Q: What is the target?

A: Endoribonuclease YbeY from Actinomycetota. The site spans exposed strands, nearby helices and loops.

Q: Here is the target sequence: MNVFLADEQSSPVDVSEIIPLAEHVMRMEQLPEESEVAIVLIDNAEMARYNELYMGKEGPTDVLSFPIEDGRPGEPPQRDPEGPPVNLGDIFIAPDVVRANAERSGTDFQGELALMVVHGMLHLLGWDHQGDADAERMEARERDLLAVVGRTRP

And the starting 63-residue minibinder: RKFKIIIDAERKEIEVEVRGEQIKIRSPIISDEQLEKLAEKIRKFLEKKEDLKELIRYLFKSV

A model of the two together, with the target as the first chain:
Amino acid sequence: MNVFLADEQSSPVDVSEIIPLAEHVMRMEQLPEESEVAIVLIDNAEMARYNELYMGKEGPTDVLSFPIEDGRPGEPPQRDPEGPPVNLGDIFIAPDVVRANAERSGTDFQGELALMVVHGMLHLLGWDHQGDADAERMEARERDLLAVVGRTRP
Amino acid sequence: RKFKIIIDAERKEIEVEVRGEQIKIRSPIISDEQLEKLAEKIRKFLEKKEDLKELIRYLFKSV
């Protein structure tokens, strides 16, 4: 499993759990070996630009996902033997938004960051939370995946 | 045509312009082959619906 992690913002962030957590998600979701994902930490200005352009909303959000492969829960993308490794896509996270949300909710920043990684990756894999049943299934999976790193869902 | 698609493989970017509005989409580890496939996906969508905001909602699945 190949996790590309880039920190493109200036606030201090402990990123030590991100790569192991993302690798675990890919294994638990039964992706082919050498599957790839990009996780990029960006500042609020960059996220606000993306959120405004992409979602038509003013200001930054905590996470955005850009899927490259088309997948569904339990149906992981298959590698084309003649092509490149499976690329799930990209997850953009604004740590300063996540930090502000954690402060407002009285939760732990590193726990909220871990949730953003798991949440963003499940969206890349075709999970959604638009219906109550879908939301319940996605939240249950998030709890299972976070438990491997000793966390609960915040 | 009322839209334009430009691939910059060195920067891992696709620029899309629709009716004078533009967006740059970057994907840091995307291959040249995946960039071409993404550009074709975008072209097919815009041929049916020339709307940059709807294209973006089609491409991005997270809220």

How are its mutants judged?

A: Each is compared with the parent, the best design so far. All structures and binding changes are computed, not measured.

Q: Rate Phe60→Tyr. This binder loop residue lies against the target's Tyr54 and Phe66.

A: Harmful, the prediction says. No reliable pose emerges; the added hydroxyl may be hard to accommodate in a greasy contact.

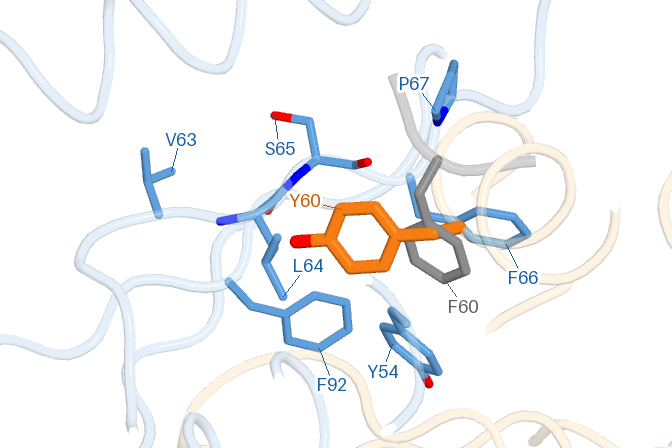
Phe60→Tyr overlaid on the parent's pose near target Tyr54 and Phe66, with the old side chain gray, the new orange and target residues blue. Throughout, dashed lines are the polar contacts of just the one model drawn; the text counts only contacts that most of the models share.

Q: Is Ser27→Asn/Ile56→Arg worth pursuing? Strand residue Ser27 touches target Phe66 and hydrogen-bonds to Asp90; helix residue Ile56 meets target Tyr54.

A: No, it is predicted to bind worse. Its placement is uncertain, and either the larger amide or the new charge could be responsible.

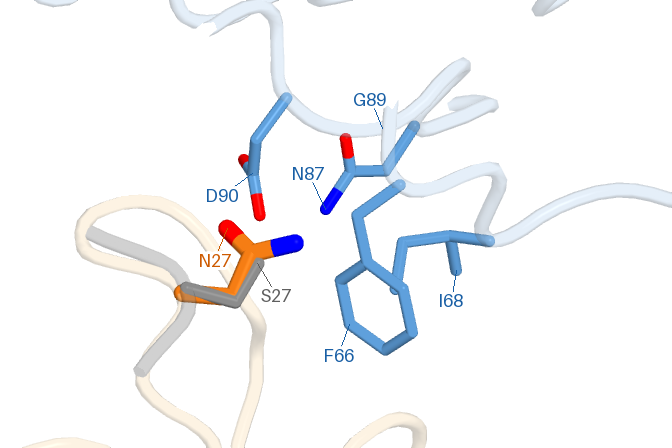
Ser27→Asn overlaid on the parent's pose near target Phe66 and Asp90.

Q: Does binding go down after Val63→Ser? The binder's last residue only grazes target Thr61, Val63 and His129.

A: No, predicted binding goes up, and this becomes the parent. Ser63 hydrogen-bonds to target Asp62, although binder Arg26 loses its bond to target Tyr50. A small hydroxyl probably suits these polar surroundings.

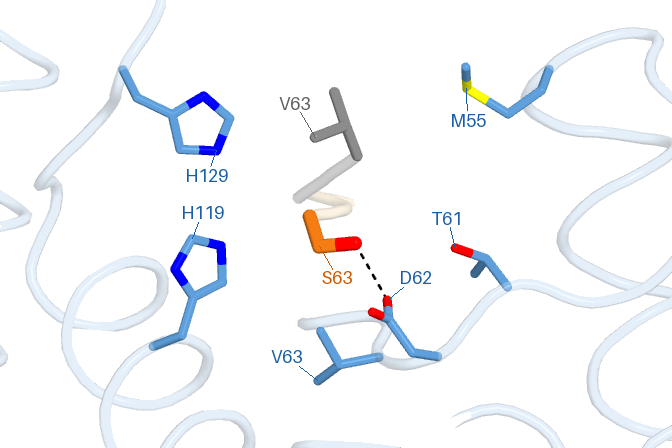
Val63→Ser among target Thr61, Asp62 and His129.

Q: Does Ser62→Gly push affinity up or down? This loop serine touches target Tyr54, and its backbone hydrogen-bonds to His123.

A: Sharply down in the prediction. There is no dependable pose to explain why.

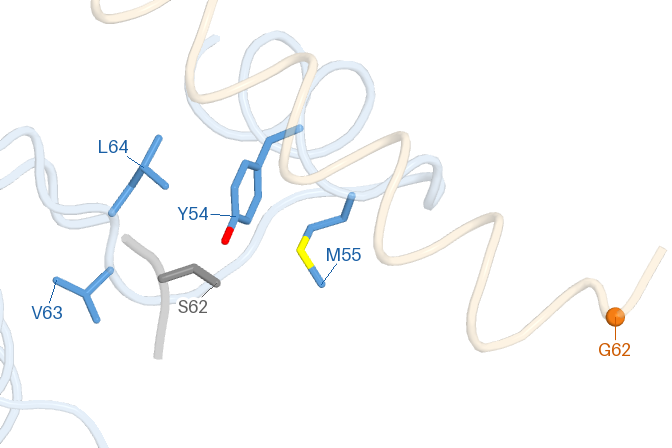
Ser62→Gly overlaid on the parent's pose near target Tyr54 and Met55.

Q: Tell me whether Pro28→Gln gains or loses affinity. The loop proline rests on target Phe4 and Ala38.

A: It loses a great deal of predicted affinity. The complex is poorly defined, but a flexible, polar glutamine plausibly replaces neither the ring's packing nor its rigidity.

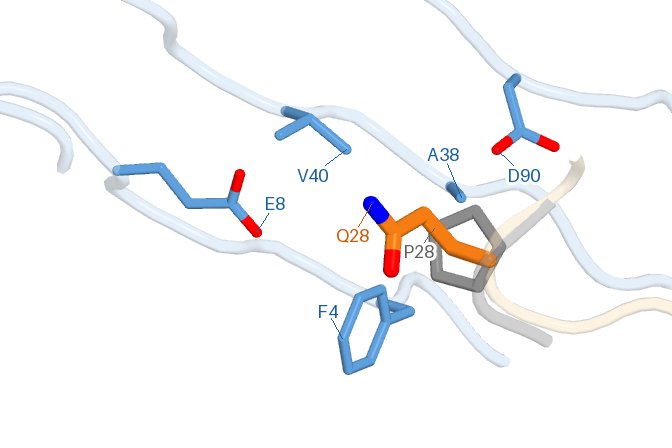
Pro28→Gln near target Phe4 and Ala38.

Q: How do you rate Asp32→Glu/Ile56→Leu? Asp32, in the first helix, has no lasting target contact; Ile56 touches target Leu53 and Tyr54.

A: Strongly beneficial by prediction, so both are carried forward. Glu32 still makes no steady contact, and Leu56 keeps Tyr54. Binder Ile23 gains contact with Tyr54, while binder Arg57 packs against target Met55 and hydrogen-bonds to its backbone. Leucine may seat the second helix better, though this pair alone cannot assign credit.

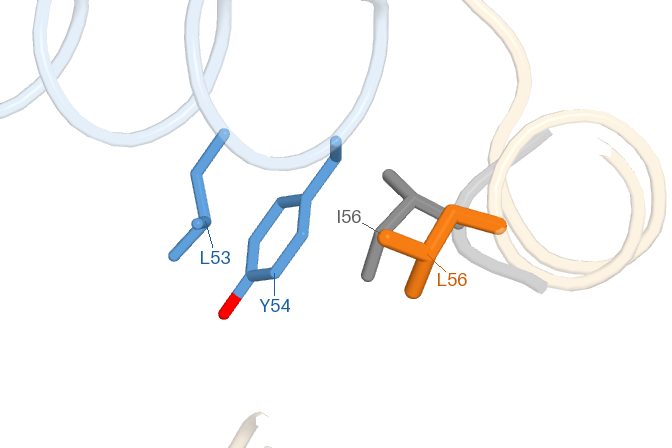
Ile56→Leu beside target Leu53 and Tyr54.

Q: Is Ser63→Ile worth keeping? The serine hydrogen-bonds to target Asp62 and, through its backbone, to target Val63 and His129.

A: No, modelled binding is far worse. Isoleucine packs against target Val63 and His119 but gives up those bonds, and binder Ser62 loses its bond to target His123. Greasy contact seems a poor trade for that network.

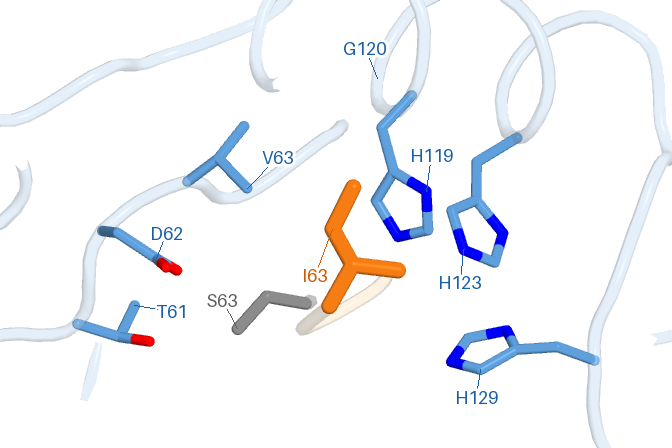
Ser63→Ile among target Asp62, Val63 and His119.

Q: Does binding fall with Ile29→Leu/Ser63→Tyr? Loop residue Ile29 touches target Phe4, Glu36, Val37, Ala38 and Asn87; Ser63 makes the bonds just described.

A: Yes, predicted binding falls steeply. Leu29 loses Asn87. Tyr63 reaches target Leu115, Met116 and His119 and hydrogen-bonds to Arg153, but lacks serine's bonds. That echoes the isoleucine mutant, so position 63 is the likelier cause.

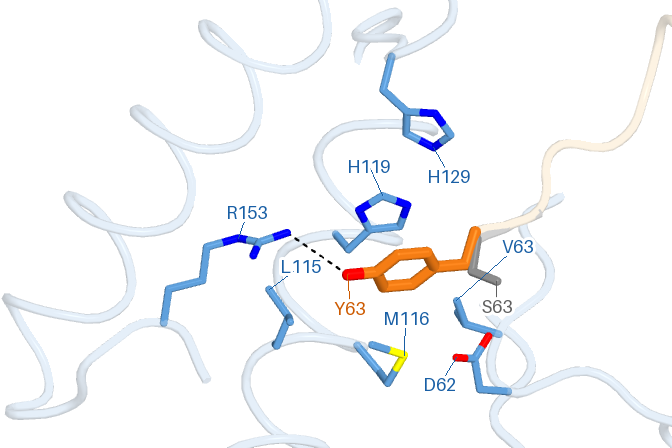
Ser63→Tyr among target Asp62, His119 and Arg153.

Q: Which way does Leu56→Ile move affinity? Leu56 lies against target Tyr54.

A: Far down, as computed. Isoleucine still touches Tyr54, but binder Ile23 loses target Leu53, and binder Arg57 loses a bond to the Tyr54 backbone. This reversal isolates leucine's value: branching farther from the backbone probably suits the helix and positions its neighbours better.

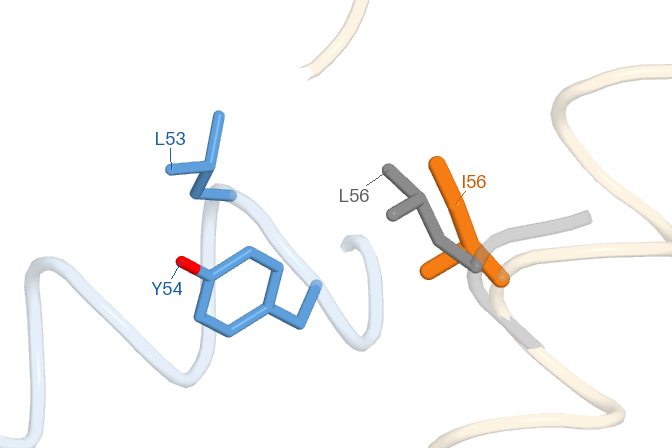
Leu56→Ile beside target Leu53 and Tyr54.

Q: Does Leu56→Arg/Phe60→Tyr gain or lose? Both old residues touch target Tyr54, and Phe60 also meets Leu64 and Phe66.

A: It loses much of its predicted affinity. Arg56 keeps Tyr54 and hydrogen-bonds to the target's Leu53 backbone, but Tyr60 loses Leu64, and binder Arg57 loses its bonds to the target backbone. Added polarity may unsettle this patch, with the blame hard to divide.

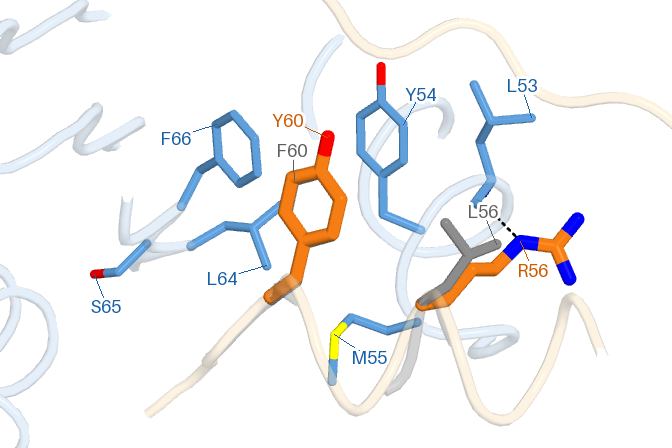
Leu56→Arg/Phe60→Tyr near target Leu53, Tyr54 and Phe66.

Q: Rate Leu56→Trp/Leu59→Lys. These helix leucines touch target Tyr54 and Phe66, respectively.

A: Very harmful, most likely. The prediction finds no settled pose; tryptophan's bulk, lysine's charge or both may disturb the packing.

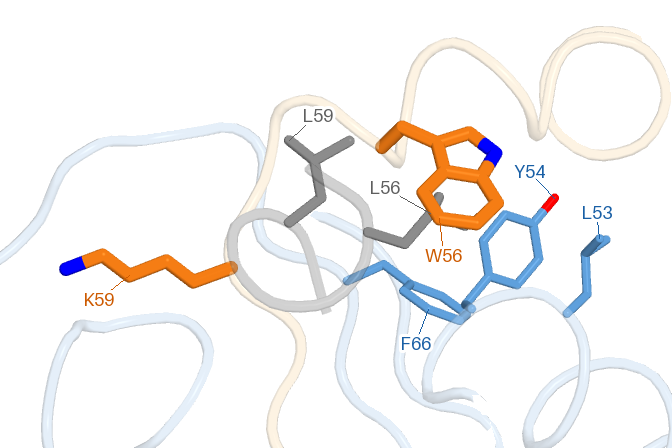
Leu56→Trp/Leu59→Lys near target Tyr54 and Phe66.

Q: Is Ile25→Trp worth pursuing? This strand residue sits against target Phe66.

A: No, it is expected to bind worse. Tryptophan keeps Phe66, but binder Ser27 loses it, and binder Pro28 loses target Asp90. The large ring may nudge the strand aside.

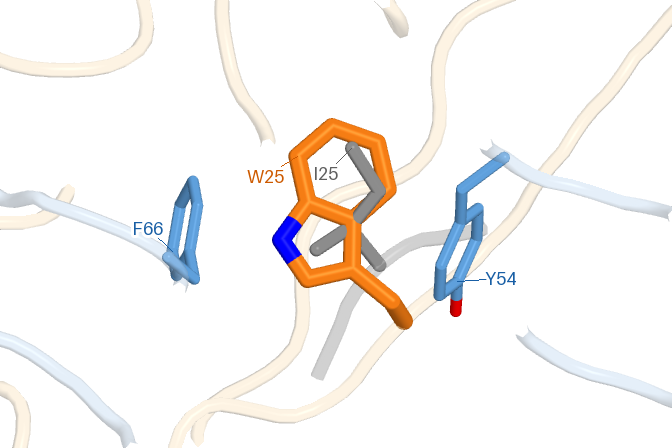
Ile25→Trp near target Tyr54 and Phe66.

Q: Does binding drop after Ile30→Thr/Phe60→Gln? Loop residue Ile30 brushes target Ile68 and Asn87; Phe60 contacts target Tyr54, Leu64 and Phe66.

A: Yes, predicted binding drops heavily. Thr30 has no steady contact, and Gln60 touches only Met55 and Phe66. Binder Ile23 and Ile25 lose their packing, despite new polar contacts elsewhere. Removing the aromatic ring is the likelier cause, though it is not isolated.

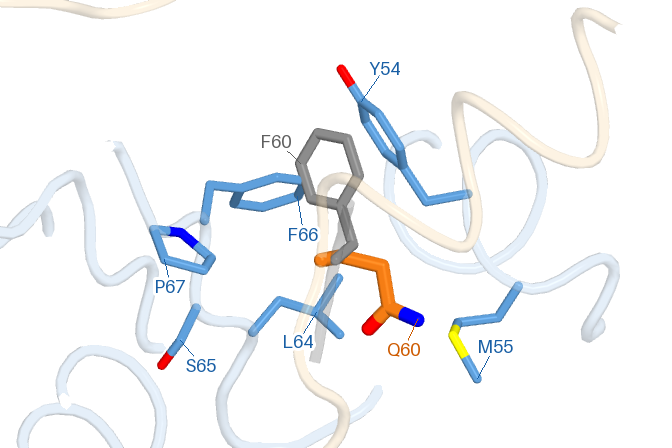
Phe60→Gln among target Tyr54, Met55 and Phe66.

Q: Does Ser62→Gly send affinity up or down on the current parent? Here serine's only contact is a backbone hydrogen bond to target His123.

A: Up, in the prediction, making this the parent. Glycine keeps that bond, and binder Ser63 gains a backbone bond to target His119, perhaps through greater backbone freedom. The earlier loss came before Glu32 and Leu56, when Ser62 still touched Tyr54, so the effect seems to depend on context.

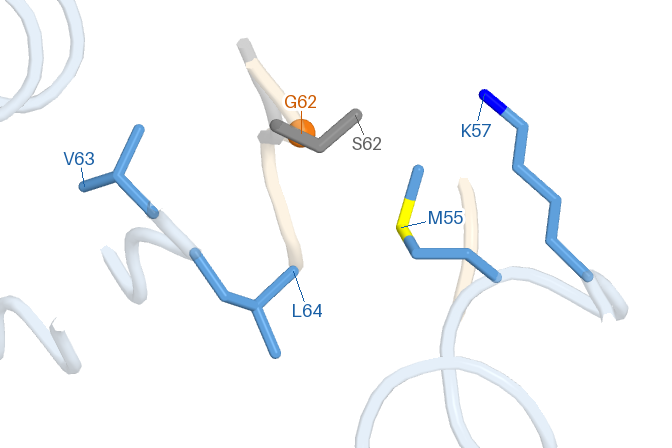
Ser62→Gly near target Met55, Val63 and Leu64.

Q: Tell me whether Ile25→Glu/Pro28→Gly gains or loses. Ile25 touches target Phe66, and Pro28 target Phe4 and Asp90.

A: It suffers a large predicted loss. No trustworthy pose remains; a charge beside Phe66 and a loosened loop could each contribute.

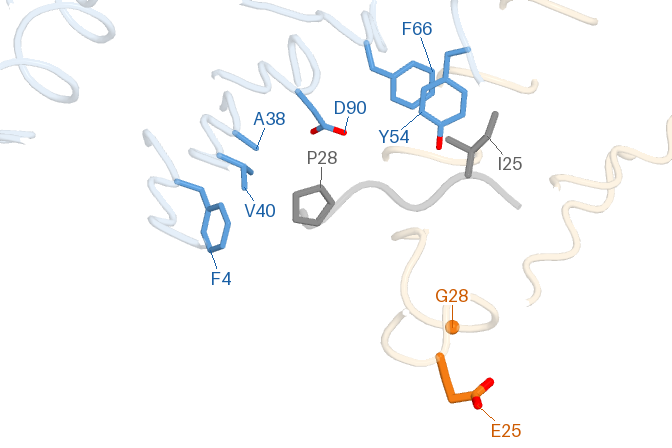
Ile25→Glu/Pro28→Gly overlaid on the parent's pose near target Phe4, Phe66 and Asp90.

Q: How do you rate Ile29→Leu/Glu33→Phe? Ile29 covers the target patch around Phe4 and Ala38; helix residue Glu33 touches target Pro84 and lies near the like-charged Asp80.

A: Beneficial, by prediction, and both are kept. Leu29 retains Phe4, Val37 and Ala38, while Phe33 packs against Asp80, Gly83 and Pro84. Binder Ser31 and Gln34 gain target Pro84 and Ile68, respectively. Trading repulsion for ring packing could explain the gain, but neither substitution appears alone.

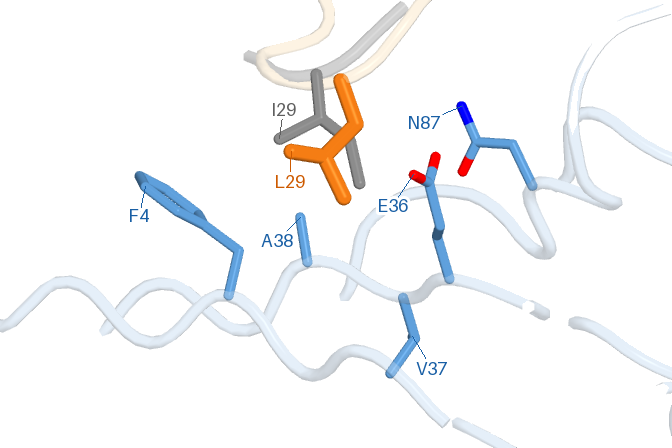
Ile29→Leu beside target Phe4, Val37 and Ala38.

Q: Which design comes out best?

A: That one, carrying Ile29→Leu/Asp32→Glu/Glu33→Phe/Ile56→Leu/Ser62→Gly/Val63→Ser. It is predicted to bind far better than the start, with a confidently modelled interface.

Its sequence: RKFKIIIDAERKEIEVEVRGEQIKIRSPLISEFQLEKLAEKIRKFLEKKEDLKELLRYLFKGS

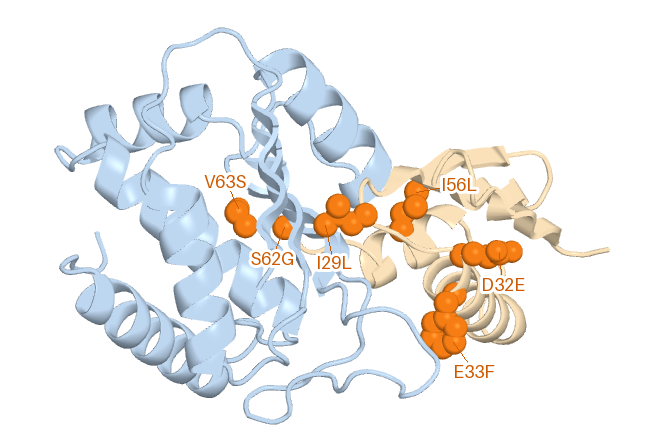
The final complex, with the target pale blue, the binder pale orange and changed side chains as orange spheres.

Q: What does this target want from a binder?

A: The predictions favor well-fitted nonpolar side chains around the target's Tyr54 and Phe66: binder Ile23, Ile25, Leu56, Leu59 and Phe60. Binder Pro28 and Leu29 cover target Phe4 and Ala38, and Phe33 lies on the Pro84 loop. Polar links persist from binder Ser27 to target Asp90 and from binder Lys41 to target Asp70.

At the tail, they favor a small, hydrogen-bonding Ser63 near the target's histidines, with Gly62 helping only in the later background. They disfavor bulky or greasy residues at 63, isoleucine at 56, tryptophan at 25, replacing Pro28, and added polarity or charge against the two central aromatic rings.